# Mutating a minibinder against a halobacterial DUF2249 protein

The target was a DUF2249 domain-containing protein from Halobacteria.

Target sequence: MTELDVRELPPSERHGRIHDAFAELAPGETLTIVNDHDPKPLYHEMAAELPAFDADGYAVTREGPSKFIAELPKAAGDESGGDDSVDDDPSGDAANDDSAPADRARVADLDGEPHADAFPGKEPKTIRLSLAAGERVPEHEHPDRTVLFHVLEGAVDVALDGDSHPVEAGEILRFEGESAVEPTAREDSVALVVLAPRAEA

Starting binder sequence: SKAEREKRRAERFLEQARRDIAELVRQRGTLAEFRELLRDIYRAGFDRPFTDEQMEQFEEILETLERLEPILARRDREEADAW

Structure prediction before any mutation:
């Protein structure tokens, strides 16, 4: 058991000293700190940033208005081959999609060829695709997305895993982005492509 | 008093953190900029005492940032996949 009373340190030095002391722990050991205010922001940082921190074993005892005793356990041994859940986030992915009222764009005036992003940085990603007769987009995938392919002008043959789906002006084709898509314009065409992220059910 | 000064400093910190998040979103900040902001907020939050109410506000700010990270990571992948 390693104990560190940081109340006598300037506040600016406490963070570094605590992290140094924690790094020096053997697996399965616990760092005990004494702080003059609630160290809960440190708990949040360590839980998010340090795989070796055993967040479930965190405990705080308040012995007075200026005395907080925190237990910061280090996990016993690291048997996992790294974090296999790099895309496993505890925060929901649909919680904040920007509450701005609305954005508007004139599709014909967008800058960019053959692709023009209508609302850069905004979900869902919305692209104007312009293809000359006979032109194609090389086969590709959009993993984890549902695709809407709406032809505004012309006609486009949309191959999905090699199977042709003709889409004429006024029509919308909907498909899951795991399919390999290859659009080929039969005539000069303009399409609006929406790449909608799928929420986890 | 010292307690009142610390309370006002914590209030200003929380207000500034909210403004920094809003500015990150408005400027379409990168994933790297998001992670830098998150790290700064954790560290600065530890440097100061919060009242119980201010601690709740701090935790709400952290929840907001944690929800933004997967959104930004997805955007970075999609820009690499542009049609």
């Amino acid at each position: 058991m390693t104990e560190l009373d940081v109340r006598e340190l300037p506040p600016s030095e406490r963070h570094g000293r605590i992290h140094d002391a924690f790094a020096e722990l053997a697996p399965g050991e616990t760092l005990t700190i004494v702080n003059d205010h609630d160290p809960k922001p440190l708990y949040h940082e360590m839980a998010a940033e340090l795989p070796a921190f055993d967040a479930d074993g965190y405990a705080v005892t308040r012995e007075g208005p200026s005395k907080f005793i925190a237990e910061l356990p280090k996990a016993a041994g690291d048997e996992s081959g790294g974090d296999d859940s790099v895309d496993d986030d505890p925060s929901g992915d649909a919680a904040n999609d920007d509450s701005a009222p609305a954005d508007r764009a004139r599709v014909a005036d967008l800058d960019g060829e053959p692709h023009a992003d209508a609302f850069p940085g905004k979900e869902p990603k919305t692209i104007r695709l312009s293809l000359a007769a006979g032109e194609r987009v090389p086969e590709h995938e959009h993993p984890d997305r549902t695709v809407l392919f709406h032809v505004l002008e012309g006609a486009v043959d949309v191959a999905l895993d090699g199977d042709s789906h003709p889409v004429e002006a006024g029509e919308i084709l909907r498909f899951e982005g795991e399919s390999a898509v290859e659009p080929t314009a039969r005539e000069d065409s303009v399409a609006l492509v929406v790449l909608a992220p799928r929420a986890e059910a | 008093s010292k307690a009142e000064r610390e309370k006002r400093r914590a209030e200003r910190f929380l207000e500034q953190a909210r403004r920094d998040i809003a500015e990150l979103v408005r400027q379409r900040g990168t994933l790297a900029e998001f992670r830098e902001l998150l790290r700064d907020i954790y560290r600065a939050g530890f440097d100061r005492p919060f009242t119980d109410e201010q601690m709740e506000q701090f935790e709400e700010i952290l929840e907001t940032l944690e929800r933004l990270e997967p959104i930004l990571a997805r955007r970075d992948r999609e820009e690499a996949d542009a049609w």

All structures and binding effects below were predicted by a model, and experiments might show something different.

## 1. Arg74Pro

Binder Arg74, in helix 3, had no lasting contact with the target. Proline there was expected to hurt binding, so the starting design was kept. The variant could not be placed reliably, perhaps because proline, which lacks a backbone NH, disturbed the helix.

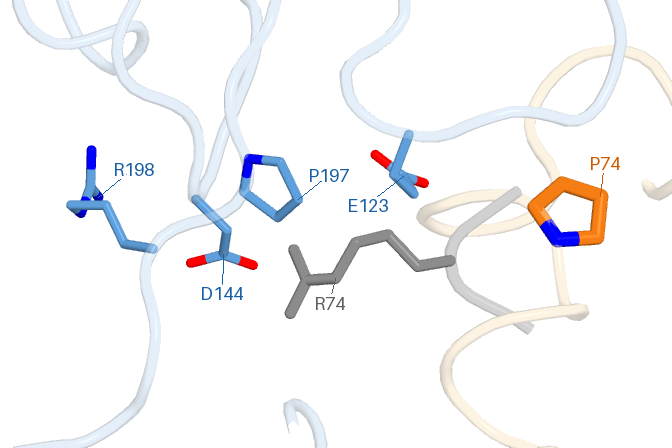
Arg74Pro on the earlier pose, with the old side chain gray, the new one orange, and target Glu123, Asp144, Pro197 and Arg198 blue. Here and below, any dashes link polar atoms that lie close in one sampled model; the discussion ignores those that don't recur across predictions.

## 2. Asp81Leu

Binder Asp81, at the end of helix 3, had no steady target partner. Leucine was expected to help, and this variant became the best design so far. The pose shifted, and Leu81 lay against target Pro114, Glu135 and Val137, a partly nonpolar patch that probably suited leucine better than a carboxylate. Binder Arg77 and Ala80 gained hydrogen bonds to target Ser130 and His115, respectively.

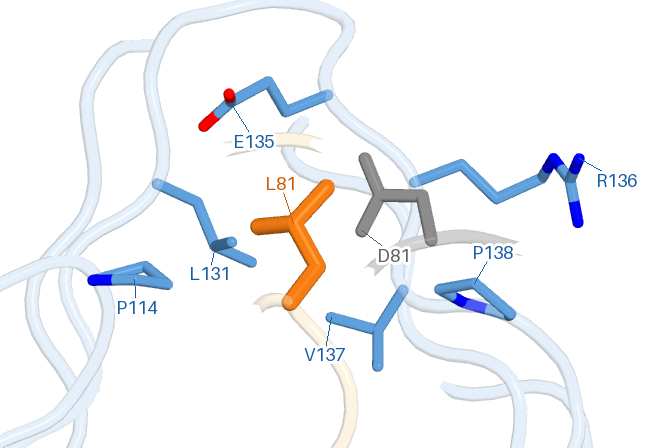
Asp81Leu near target Pro114, Glu135 and Val137, with the old binder laid onto the new pose.

## 3. Ala82Arg and Trp83Phe

In the binder's tail, Ala82 touched target His115 and His140, while Trp83 nestled among target residues including Leu129, Phe149 and Val193 and hydrogen-bonded to His142. The pair was expected to make little difference and was not kept. Phe83 retained much of the packing, and Arg82 bonded to the backbone of target Glu139. That gain may have offset the hydrogen bonds lost at binder positions 77 and 83.

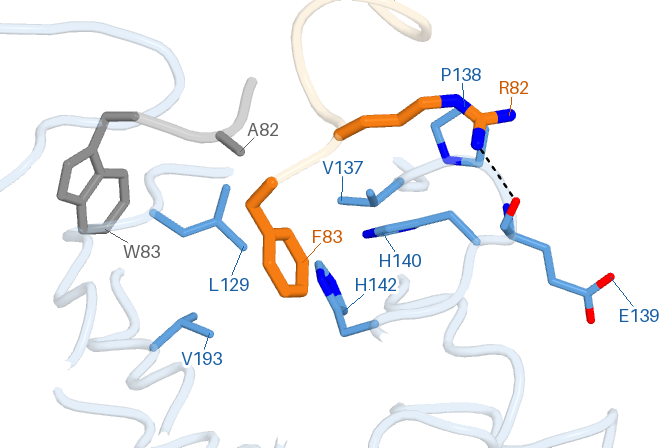
Ala82Arg and Trp83Phe in the new pose, near target Leu129, Glu139 and His142.

## 4. Pro49Met and Leu81Phe

Binder Pro49, in the loop after helix 2, rested on target His37, and binder Leu81 on target Pro114, Glu135 and Val137. Together the mutations were expected to hurt greatly and were dropped. No dependable pose emerged. A looser loop or an oversized ring could have been responsible.

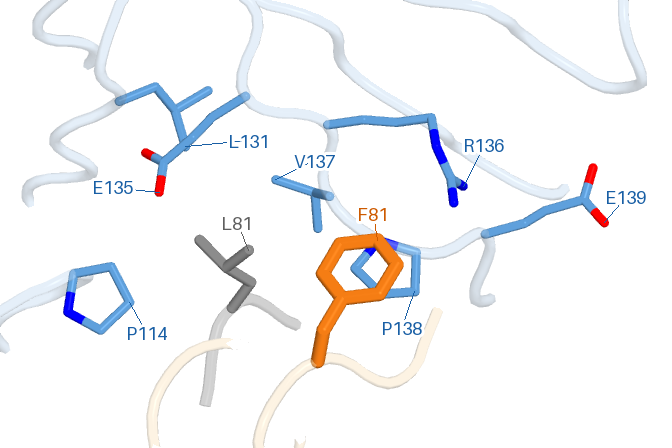
Leu81Phe on the earlier pose, near target Pro114, Glu135 and Val137.

## 5. Trp83Ile

Binder Trp83 occupied a target pocket lined by histidines and hydrophobic side chains. Isoleucine was expected to leave binding about the same, and tryptophan stayed. Ile83 only grazed target His115, and binder Ala82 lost its contacts. The contacts did not explain why this cost so little.

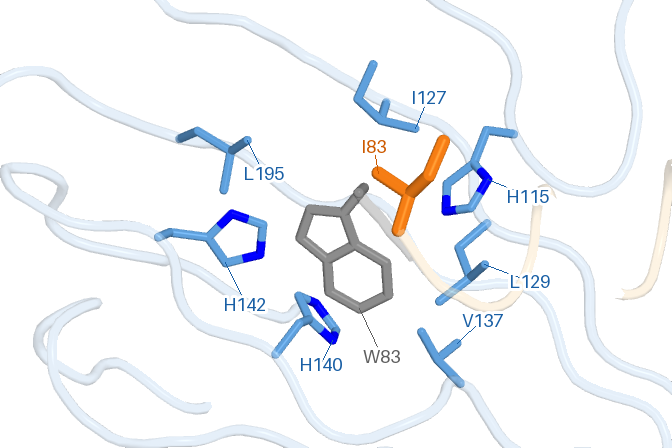
Trp83Ile with target His115, Leu129, His140 and His142.

## 6. Asp47Asn

Binder Asp47, at the end of helix 2, only brushed target Pro11 and His37. Asparagine was expected to hurt severely and was rejected. The model found no convincing placement. Such faint contacts offered no explanation, though the negative charge may have mattered.

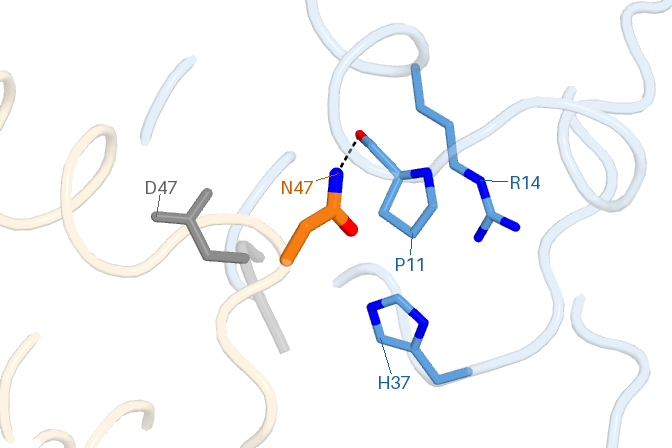
Asp47Asn with target Pro11, Arg14 and His37.

## 7. Arg77Gln

From helix 3, binder Arg77 touched target Pro114, formed a salt bridge with Glu135 and hydrogen-bonded to the Ser130 backbone. The mutation was expected to hurt greatly, so arginine remained. The binding arrangement became uncertain, plausibly because the shorter, neutral glutamine could not supply the salt bridge.

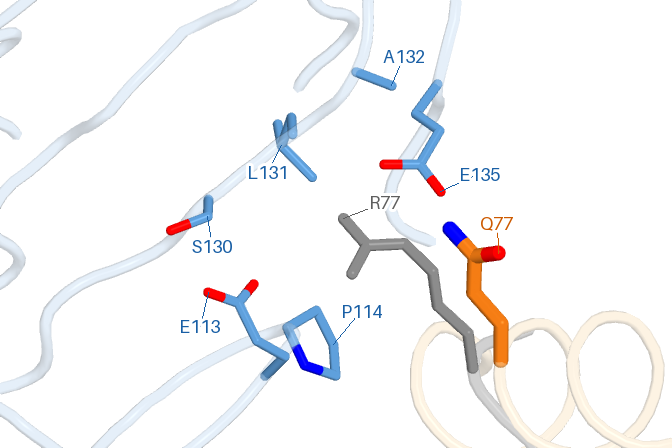
Arg77Gln on the earlier pose, near target Pro114, Ser130 and Glu135.

## 8. Phe46Leu

Binder Phe46, in helix 2, sat among target Arg14, His15, Ile18, Asn35, Pro39 and Leu42, with a backbone hydrogen bond to His37. Leucine was expected to hurt badly and was discarded. No trustworthy complex was predicted, suggesting that this hollow needed the size or flatness of an aromatic ring.

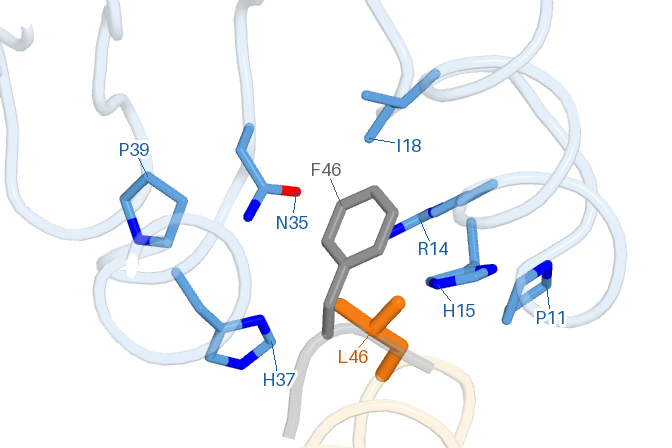
Phe46Leu among target Arg14, His15, Ile18 and Pro39.

## 9. Pro49Leu

Binder Pro49 leaned on target His37. Swapping in leucine was expected to hurt greatly, and proline was retained. The pose was unresolved, as with the variant containing Met49. Proline's restricted backbone may have held the loop in a useful shape.

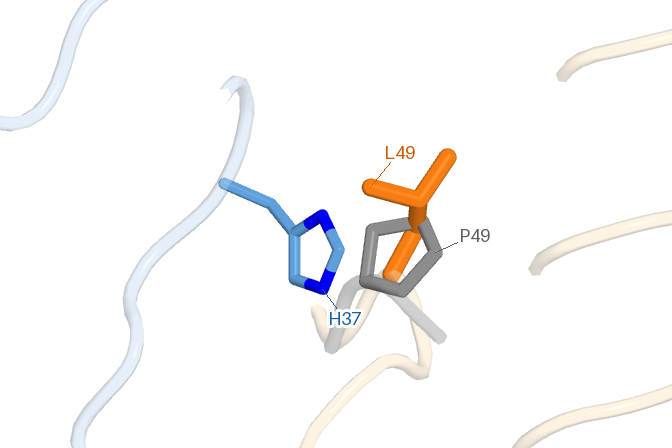
Pro49Leu on the earlier pose, beside target His37.

## 10. Trp83Tyr

Binder Trp83 hydrogen-bonded to target His142 within its pocket. Tyrosine was expected to hurt severely and was not adopted. The variant had no reliable placement. Since variants with phenylalanine or isoleucine were tolerated, a poorly accommodated hydroxyl seemed a likelier cause than reduced size.

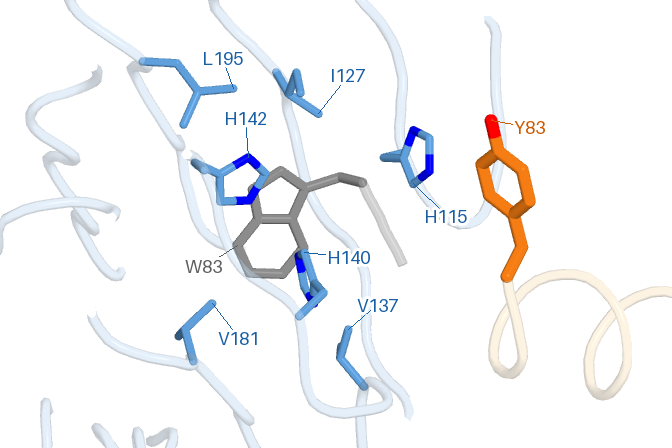
Trp83Tyr on the earlier pose, near target His115, His142 and Leu195.

## 11. Glu59Asp and Arg77Lys

In helix 3, binder Glu59 formed a salt bridge with target Lys40 and a hydrogen bond with His44, while binder Arg77 engaged target Pro114, Ser130 and Glu135. The combination was expected to hurt greatly and was set aside. Its position on the target was unclear. Both charges were preserved, so reach or hydrogen-bond geometry probably mattered at one or both sites.

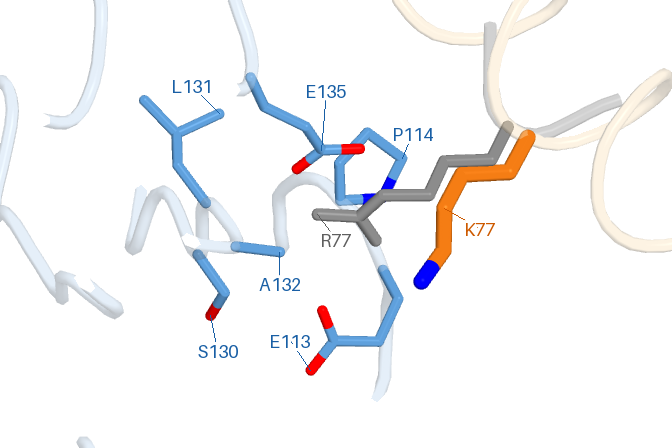
Arg77Lys on the earlier pose, near target Pro114, Ser130 and Glu135.

## 12. Leu62Val

Binder Leu62, in helix 3, lay against target His44. Valine was expected to help, making this the best design so far. Val62 kept that contact, and binder Leu81 additionally reached target Pro138. The smaller side chain may have let the helix settle better, although the local contacts showed no clear cause.

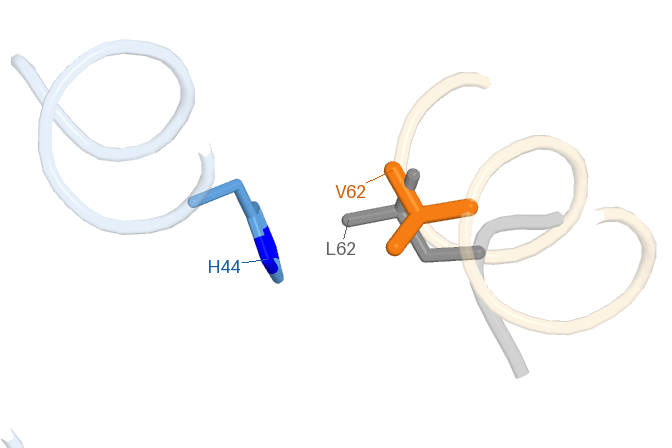
Leu62Val beside target His44.

## 13. Arg77Phe

Binder Arg77 still held target Pro114, Ser130 and Glu135. Phenylalanine was expected to hurt and was not carried forward. The pose moved, Phe77 found no steady partner, and binder Ala80 and Leu81 came away from target Pro114. Like the glutamine and lysine variants, this was consistent with a need for arginine's combination of charge, reach and hydrogen bonding.

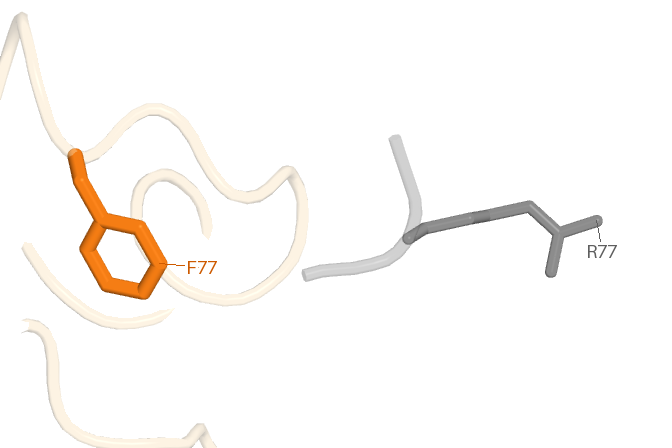
Arg77Phe in the new pose, with no target residue close enough to draw.

## 14. Tyr42Ile and Met55Lys

Binder Tyr42, in helix 2, touched target His44 and Glu45, and binder Met55, in helix 3, touched target Asp38 and Lys40. Changing both was expected to hurt badly, so neither mutation was kept. The model could not settle on a pose. Lost aromatic packing or a positive charge beside target Lys40 might have been to blame.

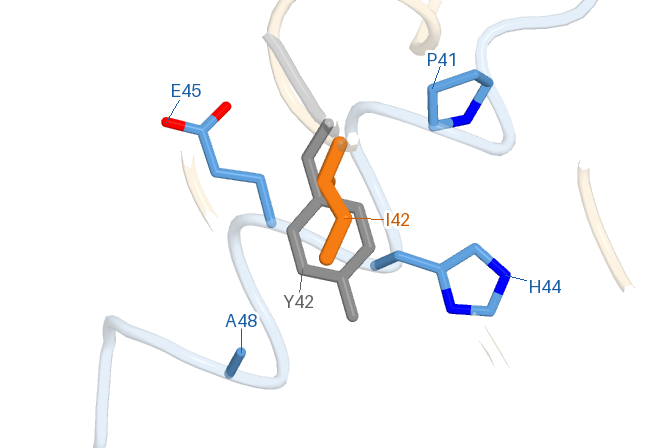
Tyr42Ile on the earlier pose, near target Pro41, His44, Glu45 and Ala48.

## 15. Asp47His

Binder Asp47 lay at the fringe of target Pro11 and His37. Histidine was expected to hurt greatly, and aspartate stayed. Placement was unreliable, as with asparagine. Both replacements removed the carboxylate, hinting at an electrostatic or structural role that the contacts did not reveal.

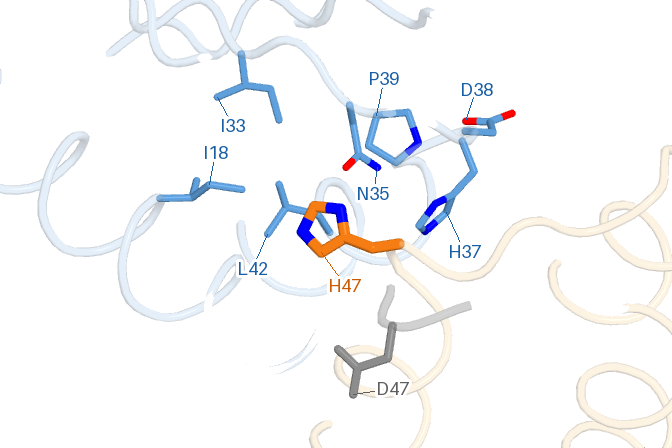
Asp47His on the earlier pose, near target Asn35, His37 and Asp38.

## 16. Leu38Arg and Arg48Thr

Binder Leu38, in helix 2, had no persistent target contact, and the binder's loop residue Arg48 skimmed target His37. The pair was expected to help greatly and gave the new best design so far. Arg38 formed a salt bridge with target Glu49, Thr48 remained peripheral, and binder Phe46 lost contact with target Arg14. The new charge pairing was a plausible contributor, but neither mutation was tested alone.

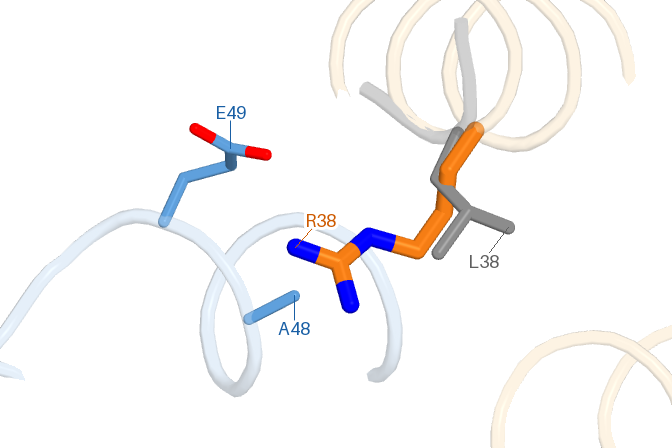
Leu38Arg with target Ala48 and Glu49.

## 17. Thr48Asp

Binder Thr48 made only glancing contact with target His37. Aspartate was expected neither to help nor to hurt appreciably, so threonine was kept. Asp48 was just as peripheral, which probably explained the tolerance, while binder Tyr42 picked up a contact with target Ala48.

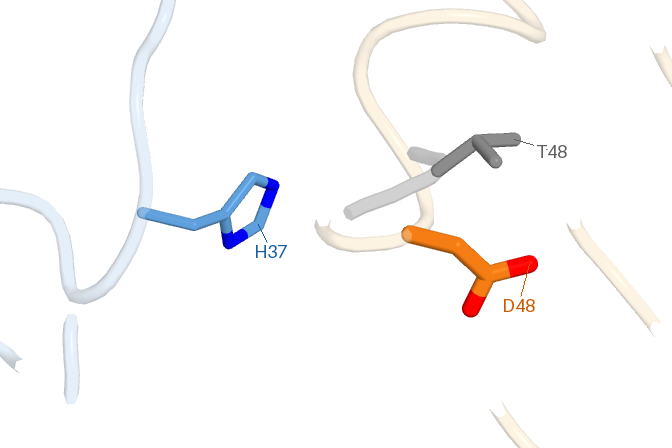
Thr48Asp beside target His37.

## The final design and what the predictions favored

The best design overall was variant 16, carrying Leu38Arg, Arg48Thr, Leu62Val and Asp81Leu. It was predicted to bind far better than the start, with a confidently modelled interface.

Final binder sequence: SKAEREKRRAERFLEQARRDIAELVRQRGTLAEFRELRRDIYRAGFDTPFTDEQMEQFEEIVETLERLEPILARRDREEALAW

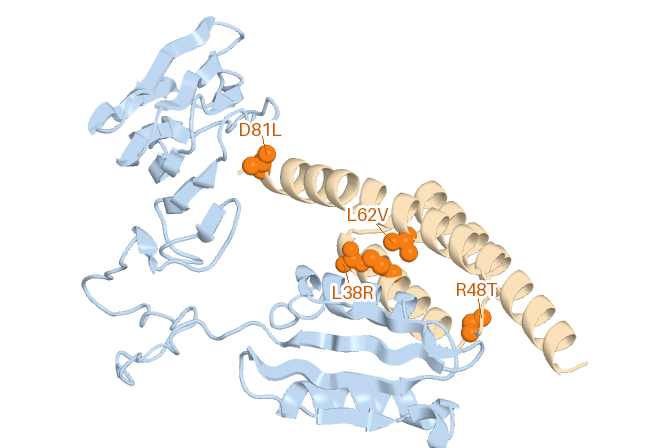
The final complex, with the target pale blue, the binder pale orange and the mutated side chains as orange spheres.

The predictions favored a binder that gripped two regions of the target. At the first, aromatic binder Phe46 sat by target His15, Ile18 and Pro39, while binder Tyr42, Met55, Phe58 and a compact Val62 covered the surface around target Pro41 and His44. Complementary charges bordered this packing: binder Glu59 met target Lys40, binder Arg43 met target Glu45, and binder Arg38 and Arg39 met target Glu49.

At the second region, they favored arginine at binder position 77, for target Ser130 and Glu135, and leucine at 81, for target Pro114 and Val137. Binder Trp83 filled a pocket, yet its extensive contacts overstated its predicted importance, since isoleucine did about as well.

Within the binder, the predictions argued against proline at 74, tyrosine at 83, leucine in place of Phe46, and replacing Asp47, Pro49 or Arg77. Even a conservative mutation at a residue with little target contact could carry a large predicted cost.